The target is the archaeal endoribonuclease Nob1, an enzyme involved in ribosomal RNA maturation. The site is centered on a surface where helices meet a loop and a short strand, presenting nonpolar side chains next to exposed backbone. The binder is an 80-residue minibinder with two helices.

Target sequence: MKYYIADTSLFIYRIKPPEVCITTPSVVAEIKDASSSLFFEVACSEHISIEPPNRKLRDEIEEIARKSGELEELSETDIDLLAKALEYRPLSIILTDDHHIQNIAKILNIPAEPINQKPIRETYQWINICTGCGKKVERRETCPDCGSPVRRKRERTIQS

Starting binder sequence: QKRPPTPAFMRSMERAYRNFMALYDAMHEEAEKEVREAEEAGEPPEDVEQLAQDNQQDIDDFARNGAAQMQAELEAFQAQ

Folding the sequences together gives this model.
Amino acid sequence: MKYYIADTSLFIYRIKPPEVCITTPSVVAEIKDASSSLFFEVACSEHISIEPPNRKLRDEIEEIARKSGELEELSETDIDLLAKALEYRPLSIILTDDHHIQNIAKILNIPAEPINQKPIRETYQWINICTGCGKKVERRETCPDCGSPVRRKRERTIQS
Amino acid sequence: QKRPPTPAFMRSMERAYRNFMALYDAMHEEAEKEVREAEEAGEPPEDVEQLAQDNQQDIDDFARNGAAQMQAELEAFQAQ
Repeated sequence: MKYYIADTSLFIYRIKPPEVCITTPSVVAEIKDASSSLFFEVACSEHISIEPPNRKLRDEIEEIARKSGELEELSETDIDLLAKALEYRPLSIILTDDHHIQNIAKILNIPAEPINQKPIRETYQWINICTGCGKKVERRETCPDCGSPVRRKRERTIQS
Repeated sequence: QKRPPTPAFMRSMERAYRNFMALYDAMHEEAEKEVREAEEAGEPPEDVEQLAQDNQQDIDDFARNGAAQMQAELEAFQAQ
């Protein structure tokens, strides 16, 4: 039995998962920012298991990535996926187009299969939002359109 | 009128519940991490407090929507 460990791109591009598909909460969180409907579809799917990574195995992945010089190129989500794949070795297969994940998987003797889609990147930033109309505005105390107060909000931005 | 649960349906609902709980726990952990990181970065206390409130609202919305979705699936199954 094979356990497919799926990266964000599989879900964003709506690729049908093979047999037994596992992903992590961090992947699903990235999906949430891109599409709330896809987020609930994945979260409620009977075909997908959402499993948190083992913390000790995450530490092992970080150390291996540090020694190979890849650590700065891996997001927290990438480390979670690699840790989950390590947990299921030798029965795991990682589905990803990210070359840095593929490099670590190779070191671990974990098969990686491409999805053939552009990798997804996530960033966080502070934005200014109107509390009355919800419009993204420049930094000010009040919205120029409706006069409601403006506040800072932390927003996750998905890049492909 | 009501269709009784099958073992296959019960397994799918159990998986949905486990996925829901894994995400719920992870949202709490991420929310705590985000607050800690904002504090360490020296963000204004009022912005950190608002971040925590925004994260809690997201968690509450997730819980409400997930519960509603699972209830809707049960009702749809029973109506068949």

In the starting model, the binder's first helix meets target Pro25, Val28, Glu46, Ile48 and Ile50, and its second meets target Lys32, Phe39, Phe40 and Cys44. Further contacts, mostly from acidic binder residues, reach target Tyr124, Trp126, Arg151, Arg152 and Arg154.

All structures here are computed, so every binding effect is a prediction rather than a measurement. Each candidate is made from, and compared with, the best design so far, called the parent.

## Candidate 1: Ala22→Arg + Glu29→Lys

After Ala22→Arg + Glu29→Lys, the binder is predicted to hold the target far more loosely than the parent does. Both positions lie in the first helix, where Ala22 grazes target Pro25, Ile50 and Pro52 and Glu29 has no lasting contact. The candidate cannot be placed reliably on the target. A long, charged arginine plausibly fits poorly in the nonpolar space around Ala22, although the effects of the two edits cannot be separated. Neither is kept.

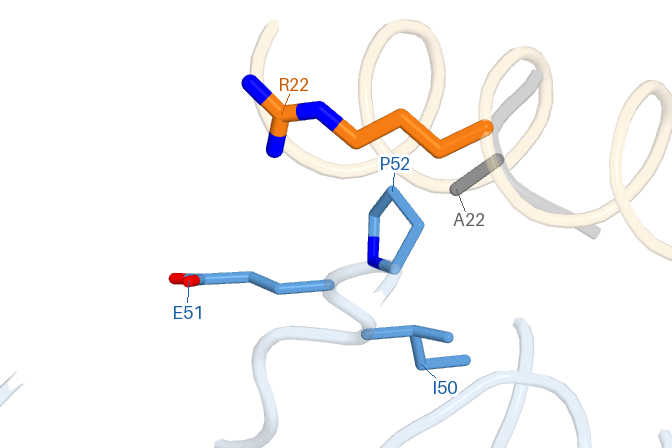
Binder Ala22→Arg laid onto the parent's pose, with the old side chain gray, the new one orange, and target Ile50, Glu51 and Pro52 blue. Each close-up shows one of several predicted models, with close polar atoms joined by dashes; the text goes by what most predictions agree on, which may be fewer bonds.

## Candidate 2: Ala22→Phe

With Ala22→Phe present, the binder's hold is expected to loosen sharply. Phenylalanine matches the nonpolar character of target Pro25, Ile50 and Pro52, yet no dependable bound arrangement emerges. Taken with the arginine candidate, this suggests that there is little room here for a large side chain of either kind. Ala22 stays.

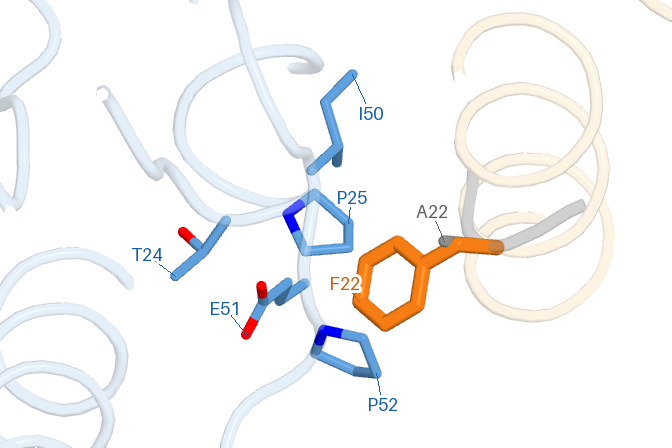
Binder Ala22→Phe laid onto the parent's pose, near target Pro25, Ile50 and Pro52.

## Candidate 3: Arg15→Pro

Arg15→Pro is flagged for a predicted loss of affinity. In the parent, this first-helix arginine rests against target Glu46 and hydrogen-bonds to its backbone. Proline lacks that reach, and without an amide hydrogen it may also distort the helix. The candidate's placement is too uncertain to distinguish these explanations, and the parent stands.

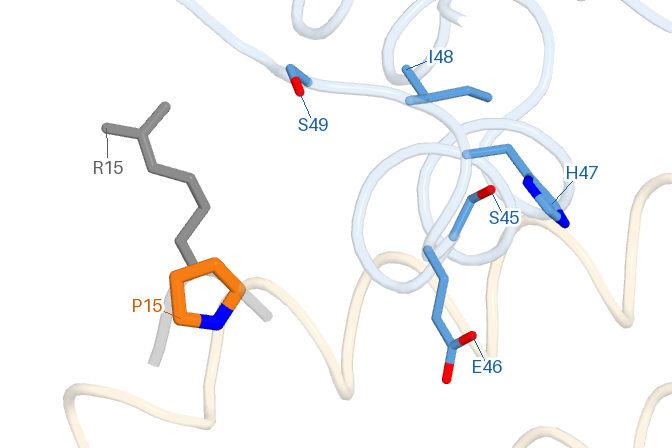
Binder Arg15→Pro beside the target segment from Ser45 to Ser49.

## Candidate 4: Glu30→Asp + Asp58→Asn

Once Glu30→Asp + Asp58→Asn is introduced, the modeled binder binds more loosely. Glu30, in the first helix, only brushes target Tyr124 and Arg156, while Asp58, in the second, forms a salt bridge with target Lys32. One edit shortens an acidic side chain and the other removes a charge. Either could contribute, and there is no reliable complex to inspect. Both are dropped.

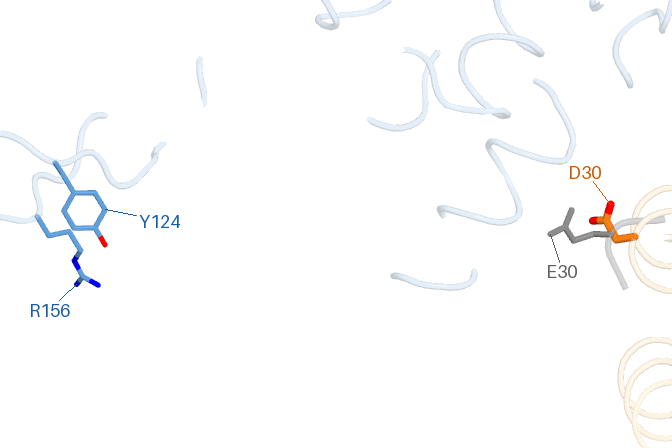
Binder Glu30→Asp with target Tyr124 and Arg156.

## Candidate 5: Arg15→Gln + Asn65→Ala

Computed against the parent, Arg15→Gln + Asn65→Ala is about flat for binding. Gln15 stays against target Glu46 without arginine's hydrogen bond to the backbone, and Ala65, in the second helix, touches target Phe40 as asparagine does. Binder Ala16 and Ala22 settle against target Cys44 and Ile50, respectively, while some contacts with target Trp126 and Arg152 disappear. These changes may offset one another, and the parent is retained.

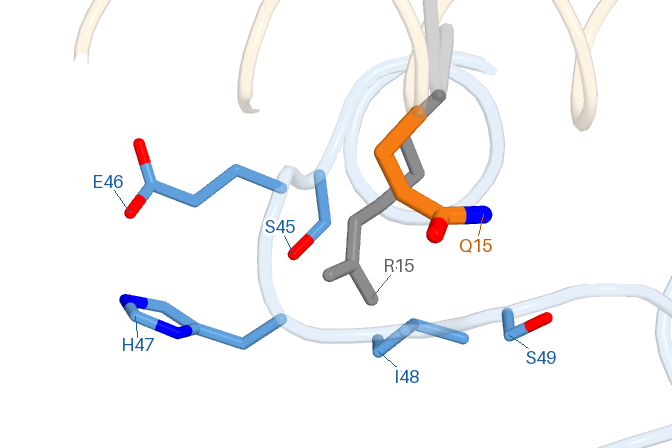
Binder Arg15→Gln with target Glu46 and its neighbors from Ser45 to Ser49.

## Candidate 6: Phe62→Val

After Phe62→Val, the predicted hold on the target is much looser than the parent's. Phe62 projects from the second helix onto target Phe39, and the valine candidate has no well-defined position on the target. Valine is probably too short to replace this aromatic contact, and its branched side chain is also less favorable in a helix. Phe62 stays.

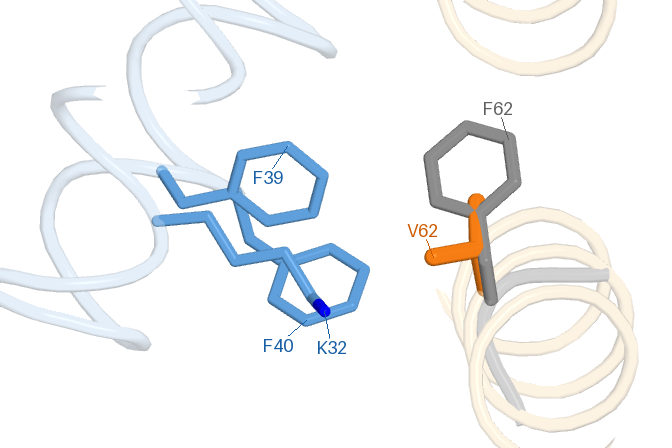
Binder Phe62→Val laid onto the parent's pose, with target Lys32, Phe39 and Phe40.

## Candidate 7: Asn19→Gln

With Asn19→Gln in place, the binder's hold is predicted to weaken greatly. From the first helix, Asn19 hydrogen-bonds to the backbone of target Ile48 and Ile50 and lies against Ile50. Glutamine carries the same amide one methylene farther out, and it yields no trustworthy complex. Because backbone groups have little freedom to adjust, these bonds likely depend on asparagine's exact reach. The edit is discarded.

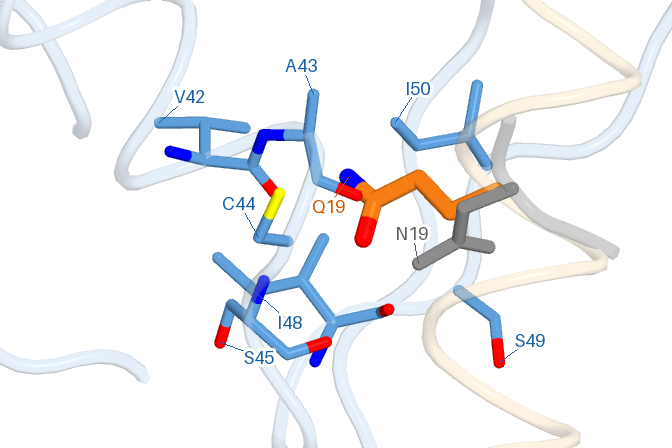
Binder Asn19→Gln laid onto the parent's pose, with target residues including Ser45, Ile48 and Ile50.

## Candidate 8: Ala16→Lys + Gln69→Tyr

Ala16→Lys + Gln69→Tyr is flagged for a predicted gain in affinity. In the first helix, Ala16 only skims target Ala43 and Cys44, whereas Lys16 lies against Cys44. In the second, Tyr69 keeps glutamine's contact with Cys44 and adds target Phe40. Binder Ser12 also gains a hydrogen bond to target Glu46. The larger side chains appear to cover this patch more fully, but neither can be credited alone. This candidate becomes the parent.

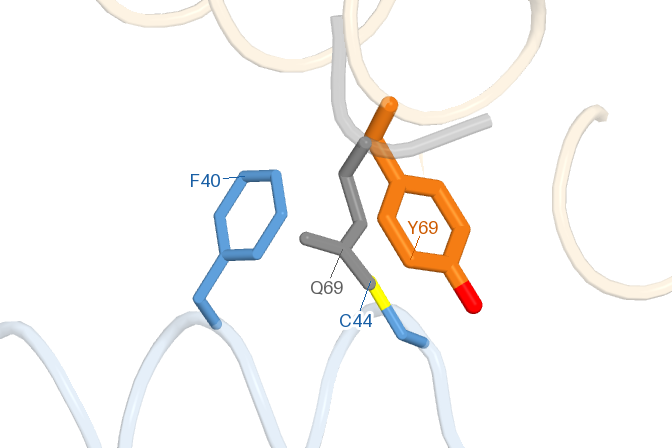
Binder Gln69→Tyr with target Phe40 and Cys44.

## Candidate 9: Leu23→Lys

Once Leu23→Lys is made, the binder is expected to bind far more loosely. In the parent, Leu23 extends from the first helix into a hydrophobic patch of target Pro25, Val28, Phe39, Ala43 and Ile50. The lysine candidate finds no convincing placement, consistent with the cost of burying a charge among nonpolar side chains. Leu23 is retained.

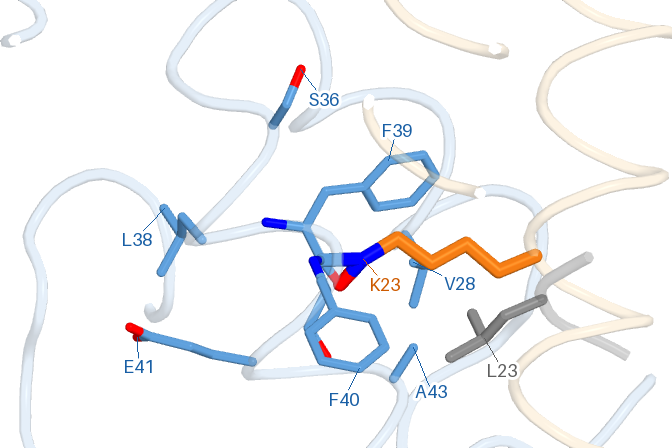
Binder Leu23→Lys with target residues including Val28, Phe39, Phe40 and Ala43.

## Candidate 10: Lys16→Gln

Relative to the parent, the computed effect of Lys16→Gln is negative for binding. Glutamine still touches target Cys44, but the hydrogen bonds from binder Ser12 to target Glu46 and from binder Glu43 to target Trp126 are lost. Binder Phe20 also leaves target Phe40. Lysine may therefore help position the surrounding interface, and it is kept.

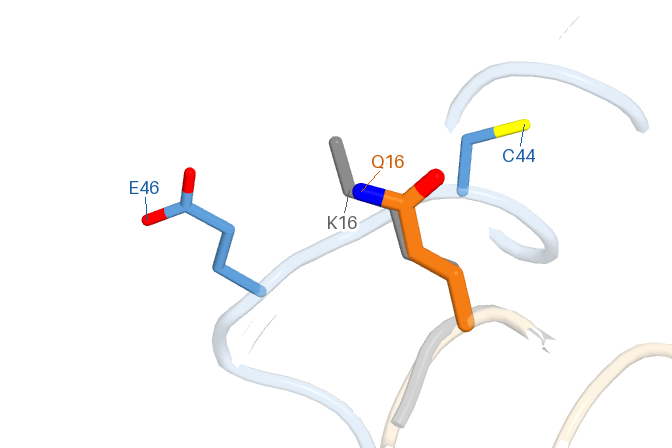
Binder Lys16→Gln with target Cys44 and Glu46.

## Candidate 11: Phe20→Tyr

After Phe20→Tyr, the modeled binder holds the target more loosely than the parent does. Phe20, in the first helix, rests against target Phe40 and Cys44, while Tyr20 makes no persistent target contact. The binder shifts, bringing its Asn19 against target Ser49 and losing interactions with target Trp126 and Arg154. The added hydroxyl may be hard to accommodate in this nonpolar space. The edit is not kept.

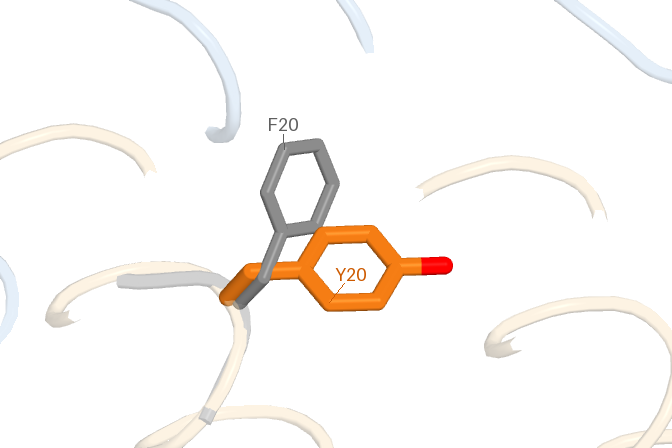
Binder Phe20→Tyr, with the parent laid onto the new pose and no target residue close enough to be drawn.

## Candidate 12: Arg15→Gln

With Arg15→Gln as the only edit, the binder's hold is predicted to tighten. Gln15 again keeps contact with target Glu46 and gives up the hydrogen bond to its backbone. Binder Ser12 now also lies against Glu46, and binder Asn19 adds a hydrogen bond to the backbone of target Ser45. Closer seating along this loop may outweigh the contacts lost at target Trp126 and Arg154.

The flat result of candidate 5 involves both another parent and Asn65→Ala, so the difference has no single assignable cause. Gln15 is carried forward.

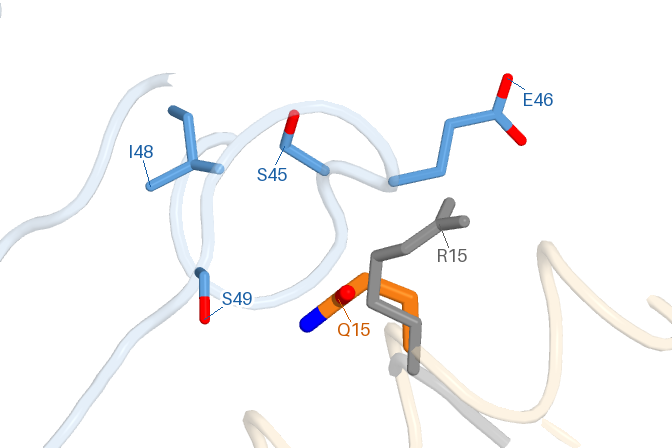
Binder Arg15→Gln with target Ser45, Glu46, Ile48 and Ser49.

## Candidate 13: Ala26→Tyr

Ala26→Tyr registers as a predicted affinity gain. Alanine at this first-helix position reaches only target Pro25, whereas tyrosine extends across target Pro25, Ser26 and Ala29. The broad ring probably helps by covering more of the target helix, in space that seems unavailable one turn earlier at binder position 22. Tyr26 joins the parent.

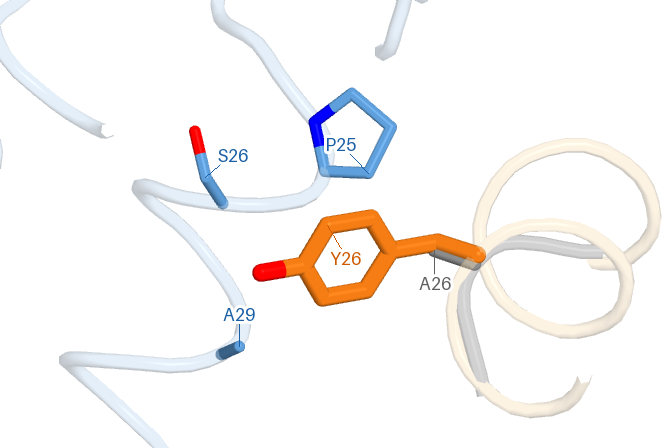
Binder Ala26→Tyr with target Pro25, Ser26 and Ala29, the parent laid onto the new pose.

## Candidate 14: Lys16→Arg

Once Lys16→Arg is introduced, the binder is predicted to bind more loosely. Both side chains contact target Cys44 and Glu46, and arginine adds a salt bridge with Glu46. However, binder Phe20 loses contact with target Phe40 and Cys44. The bulkier guanidinium group may disturb nearby packing by more than the exposed salt bridge repays. Lys16 stays.

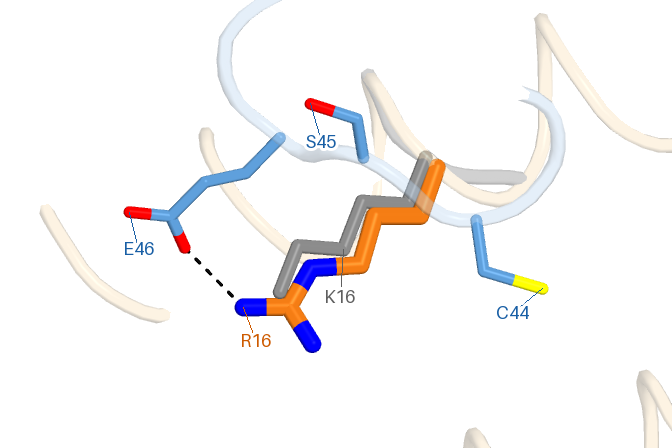
Binder Lys16→Arg with target Cys44, Ser45 and Glu46, the parent laid onto the new pose.

## Candidate 15: Gly66→Phe

Computed against the parent, Gly66→Phe is positive for binding. Gly66, in the second helix, has no consistent target contact, while Phe66 reaches target Cys44. Binder Phe62 also gains contacts with target Phe40 and Ala43. Binder Phe20 withdraws from Phe40 and Cys44, but here the new aromatic packing plausibly compensates, and replacing glycine may also steady the helix. The edit is carried forward.

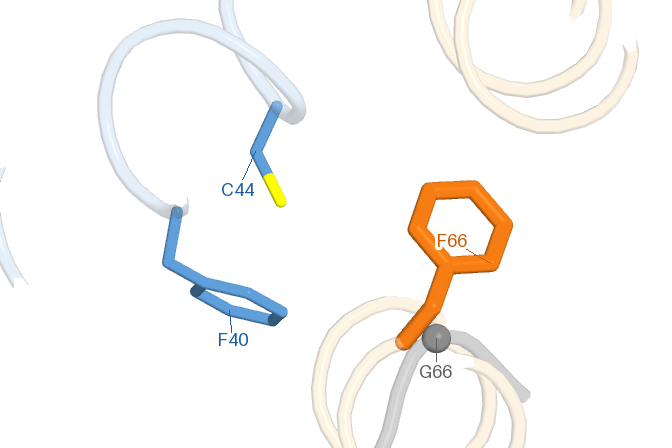
Binder Gly66→Phe with target Phe40 and Cys44.

## Candidate 16: Gln15→Thr

After Gln15→Thr, the binder is expected to hold the target about as tightly as the parent does. Gln15 touches target Glu46 and Ser49, and the shorter threonine retains only Glu46. Binder Asn19 picks up Ser49, while binder Leu23 loses target Phe39. The position appears to tolerate either neutral polar residue, and the parent keeps Gln15.

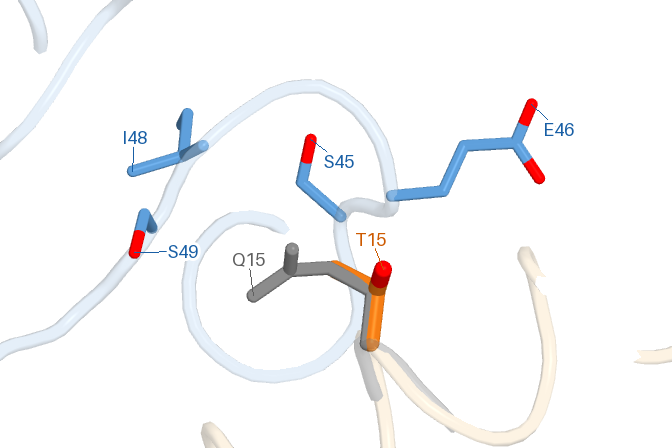
Binder Gln15→Thr with target Ser45, Glu46, Ile48 and Ser49.

## Overall result and target preferences

The best design is candidate 15, which carries Arg15→Gln + Ala16→Lys + Ala26→Tyr + Gly66→Phe + Gln69→Tyr. Its predicted binding is far better than that of the start, and its interface is modeled with confidence.

Final binder sequence: QKRPPTPAFMRSMEQKYRNFMALYDYMHEEAEKEVREAEEAGEPPEDVEQLAQDNQQDIDDFARNFAAYMQAELEAFQAQ

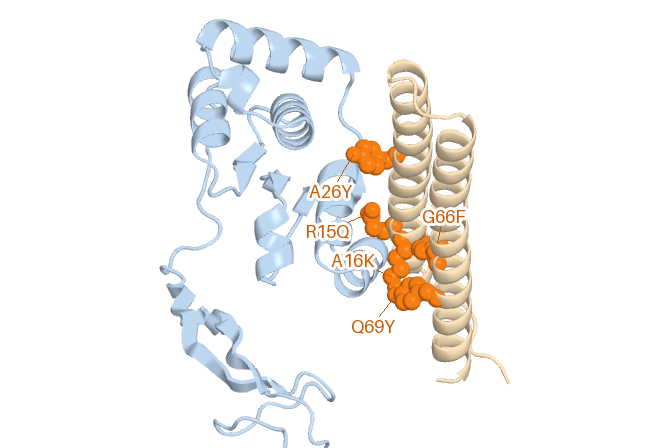
The whole final complex, with the target pale blue, the binder pale orange and the side chains that differ from the start shown as orange spheres.

The predictions favor an interface built around binder Asn19, Leu23 and Phe62. Position 19 calls for a short amide that bonds to the backbone of target Ser45, Ile48 and Ile50. Position 23 calls for a hydrophobic side chain in the patch around target Val28, and position 62 for an aromatic ring against target Phe39. Binder position 22 fares best as a small alanine.

Around this core, the favored design places Tyr26 along the target helix at Pro25, Phe66 against target Cys44, and Tyr69 across target Phe40 and Cys44, although Tyr69 is never tested alone. Near target Glu46, the models prefer lysine to glutamine or arginine at binder position 16, and glutamine or threonine at position 15, with binder Ser12 supplying a hydrogen bond. The starting salt bridges and the contacts with target Tyr124 and Trp126 are absent from the final interface.

On the binder, the predictions argue against proline at 15, a longer amide at 19, a ring hydroxyl at 20, bulk at 22, a buried charge at 23 and a small branched residue at 62.